Side-chain recognition between a helical minibinder and a PqqD family protein

The starting design is a 63-residue minibinder that lays two helices against a PqqD family protein from a Deltaproteobacteria bacterium. Every structure here is a prediction, and every outcome is inferred from those predictions rather than measured.

Target sequence: MSKLSFFEKIKDLYYIRRTMPEVITRRERIEGEEWFVVFDEPQQKLYKFKGNAGLIWQRLDGKSSVEMIVEDLCLHGLGDRETLIKDVSRFIARAGKKGLIKAAVKKFRKEDVPDYEDLVRRPTLP

Starting binder sequence: MKEEIEAIRMKLKLKFLYRRVYELYKKMKANGSDPRDVEIMAAFLEVIEEFIEEFKKKIEKRQ

Predicted complex (target, then binder):
Amino acid sequence: MSKLSFFEKIKDLYYIRRTMPEVITRRERIEGEEWFVVFDEPQQKLYKFKGNAGLIWQRLDGKSSVEMIVEDLCLHGLGDRETLIKDVSRFIARAGKKGLIKAAVKKFRKEDVPDYEDLVRRPTLP
Amino acid sequence: MKEEIEAIRMKLKLKFLYRRVYELYKKMKANGSDPRDVEIMAAFLEVIEEFIEEFKKKIEKRQ
Repeated sequence: MSKLSFFEKIKDLYYIRRTMPEVITRRERIEGEEWFVVFDEPQQKLYKFKGNAGLIWQRLDGKSSVEMIVEDLCLHGLGDRETLIKDVSRFIARAGKKGLIKAAVKKFRKEDVPDYEDLVRRPTLP
Repeated sequence: MKEEIEAIRMKLKLKFLYRRVYELYKKMKANGSDPRDVEIMAAFLEVIEEFIEEFKKKIEKRQ
């Protein structure tokens, strides 16, 4: 399946990161770069996301559809639409295969998002 | 009542998570893993501790 064809299948879906206690996410500044470090405890795997991958991870909060994430990245000047579609779609496919995210046909409600998940959504910290 | 039970349950899960991350952190130090990765695991321990304390306060506040 091409990335563009896959995008058409998922563009209206909402994805949310898995959270504690199974998956831990933390923002880290390493040598002047913003990173999201993600630990999947059941699988004992550590992931590191920077650049556009980190920005995508940050936006997988159940409140933006895939298309909204692409549009938001476009508005921030992070690439042309076609390139960002491919990047976002690839990230979601890989993160889904790794079991790091889950999807719904409508956005997640506030009560469905654990309070401790707020630590990763915005620059402001707890 | 349900909120208290969920907070207690989450605190217990977080304590289990802390032990699992701590054991991995120790193994990585002993094995000479990349110092950057070791520091990342230490940062995760700090985050888990903060959440354990947060849930402890929620439990105490309702008692």

The binder's first helix runs past target Met20 and Pro21 toward Glu41 and Phe39. Its second helix crosses the target's strands, placing binder Phe44 among Ile24, Arg26, Val37, Val38, Phe39 and Leu46, and continues to a helical stretch bearing target Tyr116 and Leu119. Binder Arg20, Arg36, Asp37 and Lys58 form salt bridges with target Glu41, Glu31, Lys48 and Asp115, respectively. Each mutant carries substitutions in the binder, and is built from and compared with the best design so far.

1. Mutant L24N/F44I changes both helices. Binder Leu24 rests on target Phe39, while Phe44 lies across the largely hydrophobic face of the strands. The pair is predicted to impair binding and is dropped. No reliable bound arrangement emerges, so there are no new contacts to read. A shorter, branched isoleucine may cover the strands poorly, although the polar asparagine could also contribute.

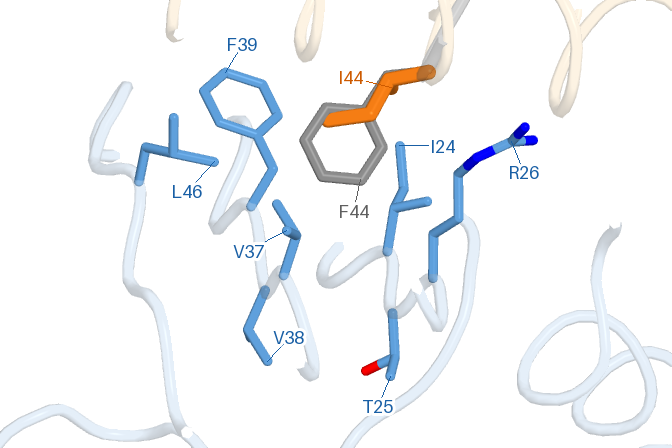
F44I, with the old side chain in gray, the new one in orange and target residues including Ile24, Val37 and Phe39 in blue. Only one of the repeated predictions is pictured each time, with dashes for its possible hydrogen bonds; the description keeps to bonds found in a majority of the models.

2. R36F/F44Y replaces binder Arg36, which touches target Ile30 and pairs with Glu31, and adds a hydroxyl to the Phe44 ring on the strands. This mutant is a poorer predicted binder, leaving the starting design in place. Its position on the target is uncertain. Burying a hydroxyl among nonpolar groups is a plausible cost, but it cannot be separated from the change at position 36.

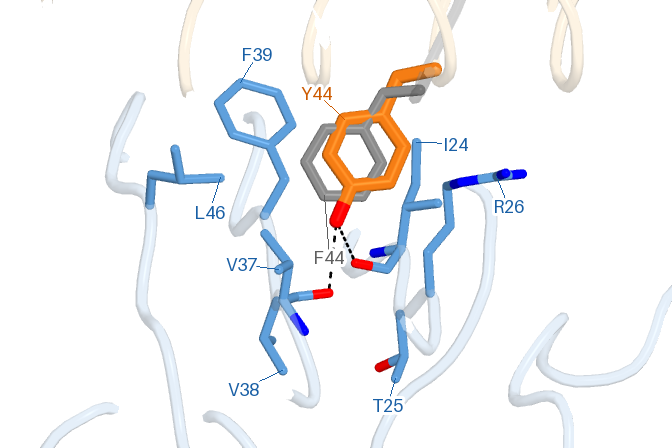
F44Y among target residues including Ile24, Arg26, Phe39 and Leu46.

3. In M10Y/V47D, the outgoing methionine touches target Pro21 and Tyr116, and the valine lies against target Arg26. The modelled interface improves greatly, and this becomes the best design so far. Binder Asp47 forms a salt bridge with Arg26, while Tyr10 retains only Pro21 and binder Ile40 loses target Leu46. Giving the arginine an oppositely charged partner is the likeliest benefit, though neither substitution is tested alone.

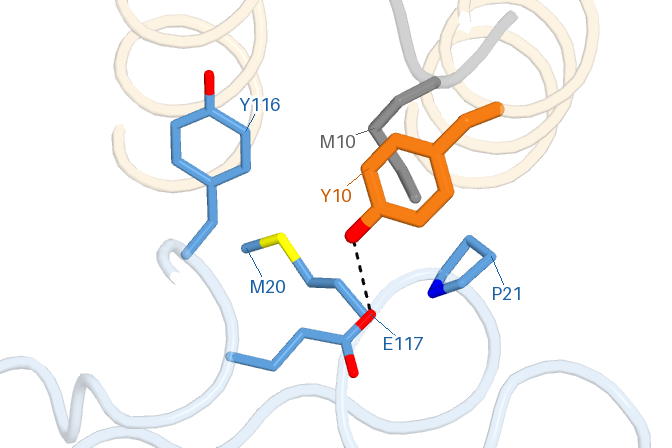
M10Y beside target Met20, Pro21, Tyr116 and Glu117.

4. I40W/F51L enlarges one side chain of the second helix and shrinks another. Binder Ile40 sits against target Glu28 and Val37, and Phe51 against target Met20 and Tyr116. The combination is predicted to be highly damaging and is discarded. Trp40 additionally reaches target Ile30 and Lys48, but Leu51 only grazes Met20. Binder Leu14 also leaves Met20, and binder Lys58 loses its bridge to Asp115. The bulky indole may shift the helices, gaining local contact at the expense of the overall fit, although the smaller leucine could share the blame.

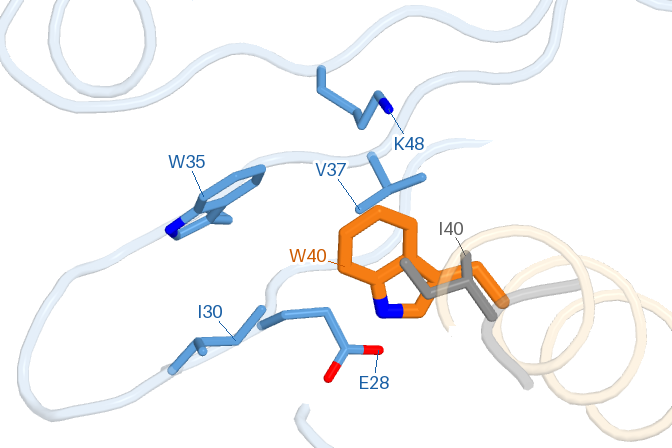
I40W with target Glu28, Ile30, Trp35, Val37 and Lys48.

5. Y10R/I48V alters binder Tyr10, which lies on target Pro21, and binder Ile48, which meets target Ile24. Predicted binding diminishes sharply, and neither substitution is kept. Arg10 only brushes target Tyr116, and Val48 scarcely reaches Met20 and Ile24. Looser nonpolar packing at one or both sites probably outweighs the gains elsewhere, where binder Arg20 hydrogen-bonds to the backbone of target Glu41 and binder Leu24 meets Gln44.

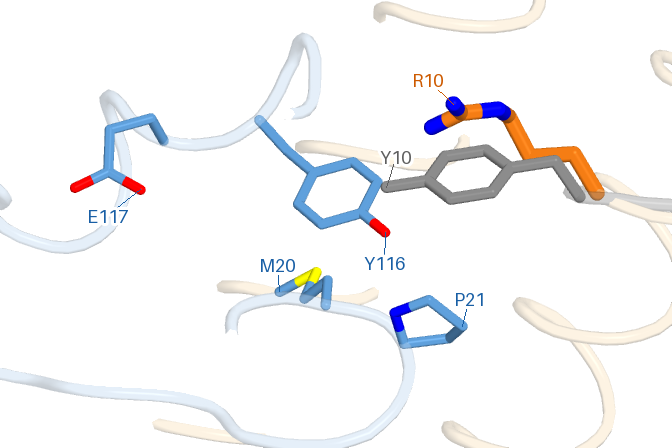
Y10R near target Met20, Pro21, Tyr116 and Glu117.

6. L17F/R20K changes neighboring turns of the first helix. Binder Leu17 contacts target Met20, Pro21 and Glu41, while Arg20 bridges to Glu41 and touches target Gln44. The pair is predicted to improve binding, and both substitutions are carried forward. Phe17 keeps the leucine's partners and adds target Glu22 and Ile24, whereas Lys20 touches Glu41 without a salt bridge. The broader ring appears to fill the space between loop and strand well enough to offset the lost charge pair, though the lysine's own effect is unknown.

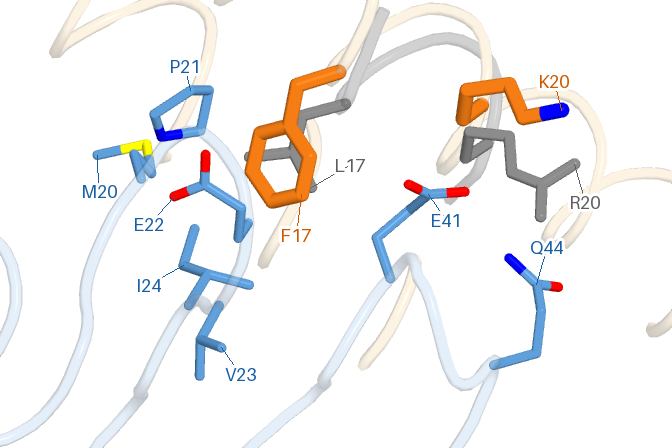
L17F and R20K with target Met20 through Ile24, Glu41 and Gln44.

7. Y18H/L24K/A43G involves binder Tyr18, which has no lasting target contact, Leu24 on target Phe39, and Ala43 on target Arg26. The result is a better predicted binder and becomes the best design so far. His18 stays free of the target, and Lys24 still lies on Phe39, presumably through its methylene groups. The Gly43 backbone hydrogen-bonds to Arg26, and binder Phe44 gains contact with target Val38. Removing a methyl group may let the arginine approach the helix, but the credit belongs to the set.

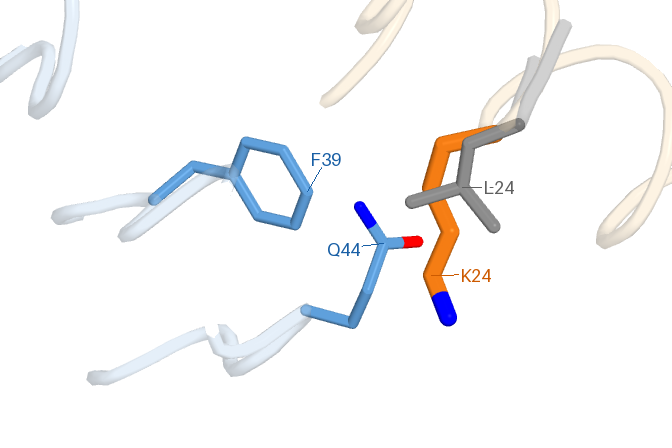
L24K next to target Phe39 and Gln44.

8. R36Q/M41F removes the binder arginine that pairs with target Glu31 and replaces the methionine resting on target Phe39. Predicted binding is about the same, so the best design so far stands. Gln36 lies against target Ile30, and Phe41 reaches both Phe39 and Leu46. Meanwhile binder Asp37 loses Leu46 and binder Phe44 loses target Thr25, suggesting that contact is merely redistributed.

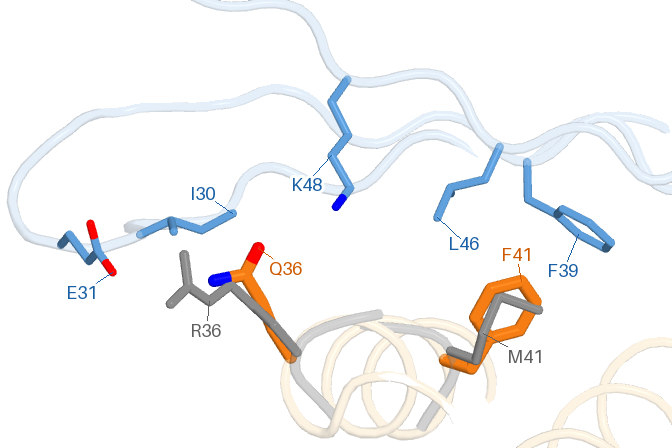
R36Q and M41F with target Ile30, Glu31, Phe39, Leu46 and Lys48.

9. M41F/K61A couples the same replacement over target Phe39 with one at binder Lys61, which has no regular partner on the target. The pair is predicted to be tolerated, without benefit, and is not adopted. Phe41 again adds target Leu46 while binder Asp37 and Phe44 give up the same contacts. The recurrence suggests that this trade follows from the ring at position 41.

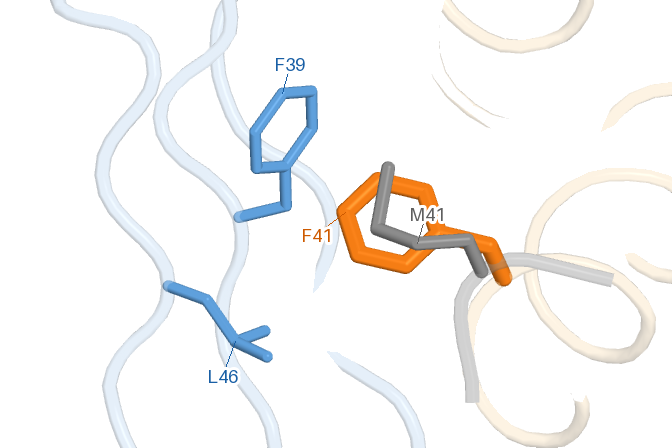
M41F against target Phe39 and Leu46.

10. E4L/M41F changes binder Glu4, off the interface near the start of the first helix, along with Met41 on target Phe39. The modelled interface is neither better nor worse, and the mutant is set aside. Leu4 finds no partner, and the exchange around target Leu46 repeats. A new hydrogen bond from binder Tyr10 to the backbone of target Met20 brings no evident advantage. Methionine seems sufficient at position 41.

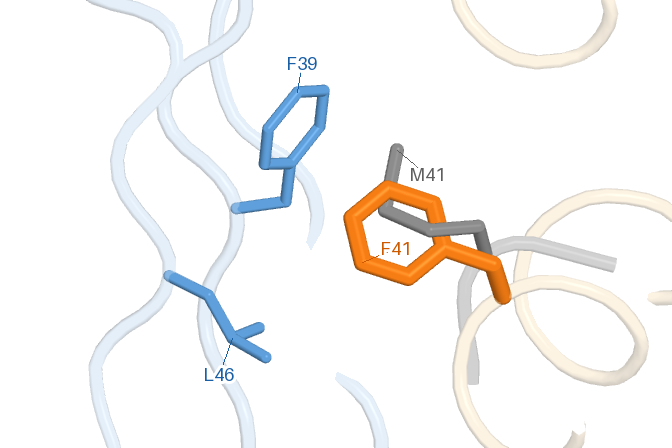
M41F and the target side chains Phe39 and Leu46.

11. Y25H/K27R/F51E alters binder Tyr25 and Lys27, neither in sustained contact with the target, and Phe51, which now touches target Met20, Tyr116 and Leu119. Predicted binding hardly changes, and the substitutions are not retained. His25 and Arg27 remain unengaged, Glu51 keeps only Met20, and the bridge from binder Lys58 to target Asp115 disappears. The contacts with the target's helical stretch may therefore contribute little.

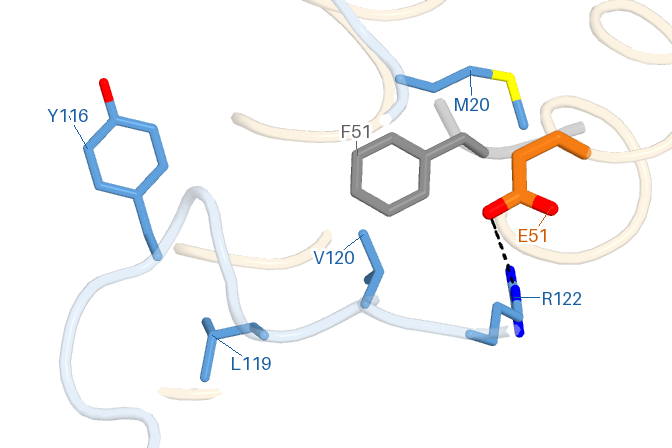
F51E with target Met20, Tyr116, Leu119, Val120 and Arg122.

12. V21N/F44L replaces two binder residues that meet target Phe39, with Phe44 also spanning target Ile24 through Arg26, Val37, Val38 and Leu46. The modelled interface deteriorates severely, and the mutant is rejected. The binder can no longer be placed with confidence. Leucine lacks the ring's broad, flat surface, and asparagine brings an amide to a nonpolar patch, so either could disrupt the central packing.

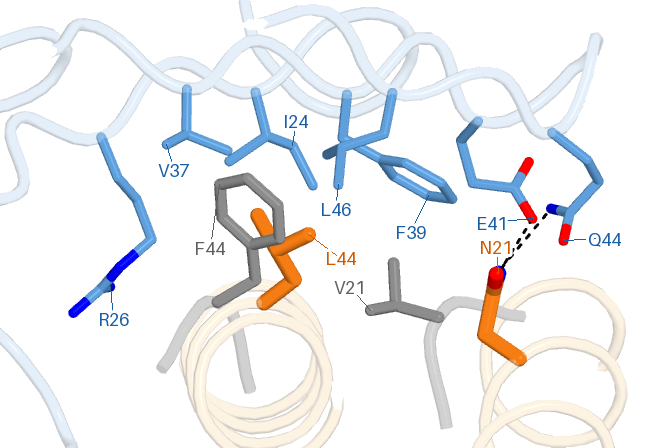
F44L and V21N amid target residues including Ile24, Val37, Phe39 and Leu46.

13. I8K/R36Q puts a charge at binder Ile8, which lies outside the interface, and neutralizes Arg36, the partner of target Glu31. The effect on predicted binding is negligible, so the best design so far is unchanged. Lys8 makes no lasting contact, Gln36 hydrogen-bonds to target Lys48, and binder Lys58 parts from target Asp115. The lost salt bridges probably matter little because water competes well for charges at an interface's edge.

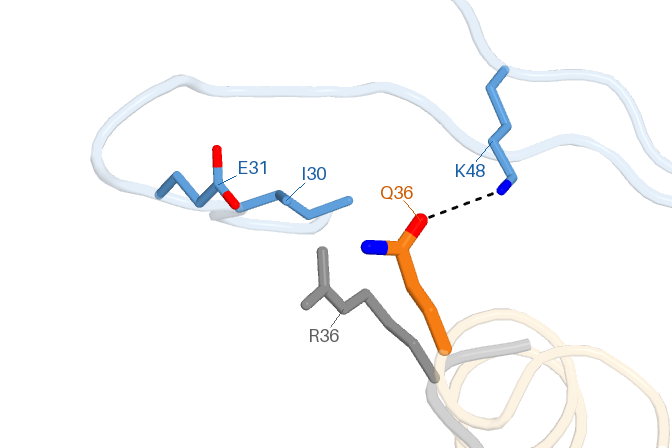
R36Q near target Ile30, Glu31 and Lys48.

14. R36W/E54Q/K58E acts on both ends of the second helix. Binder Arg36 and Lys58 pair with target Glu31 and Asp115, and Glu54 skims target Leu119. The set is predicted to be tolerated but offers no gain and is left behind. Trp36 lies against target Ile30, Trp35 and Lys48, Gln54 has no stable partner, and Glu58 just reaches Leu119. The new packing may compensate for the missing bridges, or these outer positions may simply carry little weight.

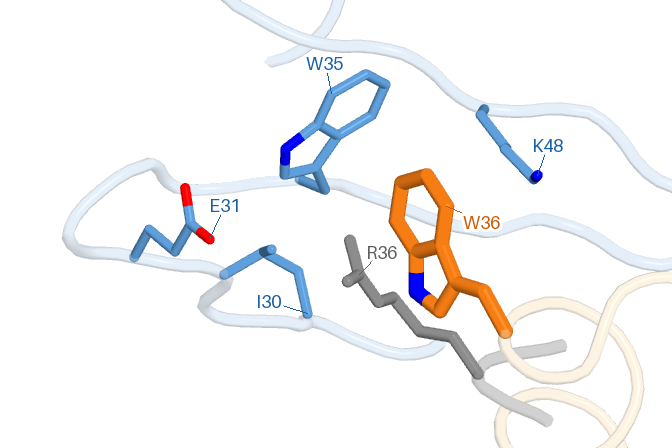
R36W with target Ile30, Glu31, Trp35 and Lys48.

15. F17N/I40A reduces two binder side chains. Phe17 covers target Met20, Pro21, Glu22, Ile24 and Glu41, and Ile40 contacts target Glu28 and Val37. This is a far poorer predicted binder and goes no further. Asn17 hydrogen-bonds to Glu41 and the Pro21 backbone but loses the ring's other partners, while Ala40 keeps only Val37. Binder Tyr10 gains contacts with Met20 and Pro21, and binder Lys13 bridges to Glu22. The added polar bonds, which must displace water, apparently cannot repay the packing lost across the two sites.

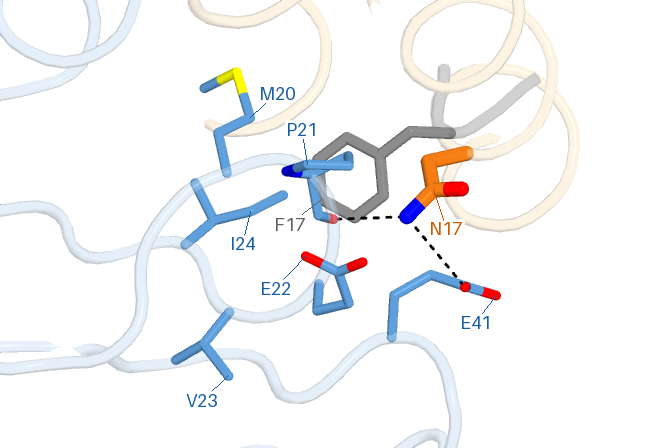
F17N beside target Met20 through Ile24 and Glu41.

16. M41F/F51E combines replacements of binder Met41, on target Phe39, and Phe51, on target Met20, Tyr116 and Leu119. Predicted binding stays roughly level, and the pair is not taken up. Phe41 adds target Leu46, and Glu51 holds only Met20. Binder Tyr10 gains target Pro21, while binder Asp37 loses Leu46 and Phe44 loses target Thr25 and Val38. Substitutions tolerated in separate mutants thus seem to be tolerated together.

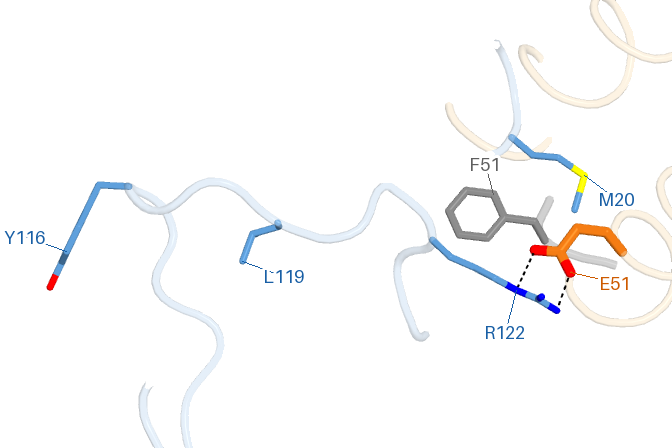
F51E near target Met20, Tyr116, Leu119 and Arg122.

17. K15E/F51E reverses the charge of binder Lys15, which has no persistent target contact, and again removes the ring lying on target Met20, Tyr116 and Leu119. The mutant is predicted neither to boost nor to diminish binding appreciably, and is not kept. Glu15 stays unengaged, Glu51 touches Met20, and binder Tyr10 picks up target Pro21. In this background, position 51 appears not to need an aromatic side chain.

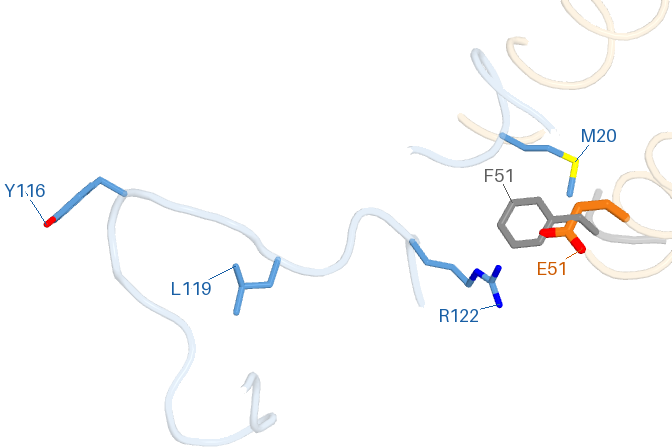
F51E and target residues Met20, Tyr116, Leu119 and Arg122.

The best design overall is mutant 7, which differs from the start by M10Y/L17F/Y18H/R20K/L24K/A43G/V47D. It is a far better predicted binder than the starting design. Its interface is modelled with confidence and also includes a salt bridge between binder Glu50 and target Arg122.

Final binder sequence: MKEEIEAIRYKLKLKFFHRKVYEKYKKMKANGSDPRDVEIMAGFLEDIEEFIEEFKKKIEKRQ

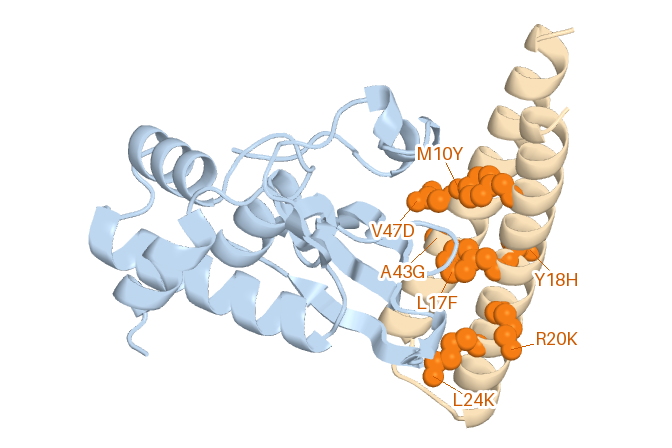
The final complex, with the target in pale blue, the binder in pale orange and the side chains that differ from the start as orange spheres.

The predictions favor a binder that covers the nonpolar strand surface of target Ile24, Val37, Phe39 and Leu46. Binder Phe44 occupies its center, flanked by Val21, Ile40, Ile48 and either methionine or phenylalanine at position 41, while Phe17 extends the packing to the target's Met20 loop. Beside this core, target Arg26 is best served by aspartate at binder position 47 and glycine at 43. Tyrosine at position 10 and lysines at 20 and 24 accompany the gains. Because the substitutions come in groups, each individual preference remains an inference.

The modelled periphery is more permissive: binder positions 36, 51, 54 and 58 accept quite different chemistry with little predicted change. The changes to avoid are those found in the poorer predicted binders, namely replacing Phe44 even with tyrosine or leucine, making position 40 much larger or smaller, putting asparagine at 17, 21 or 24, and shortening Ile48 while placing arginine at 10. Above all, the predictions favor keeping the hydrophobic core closely fitted, with an acidic partner for target Arg26, over trading that packing for extra hydrogen bonds.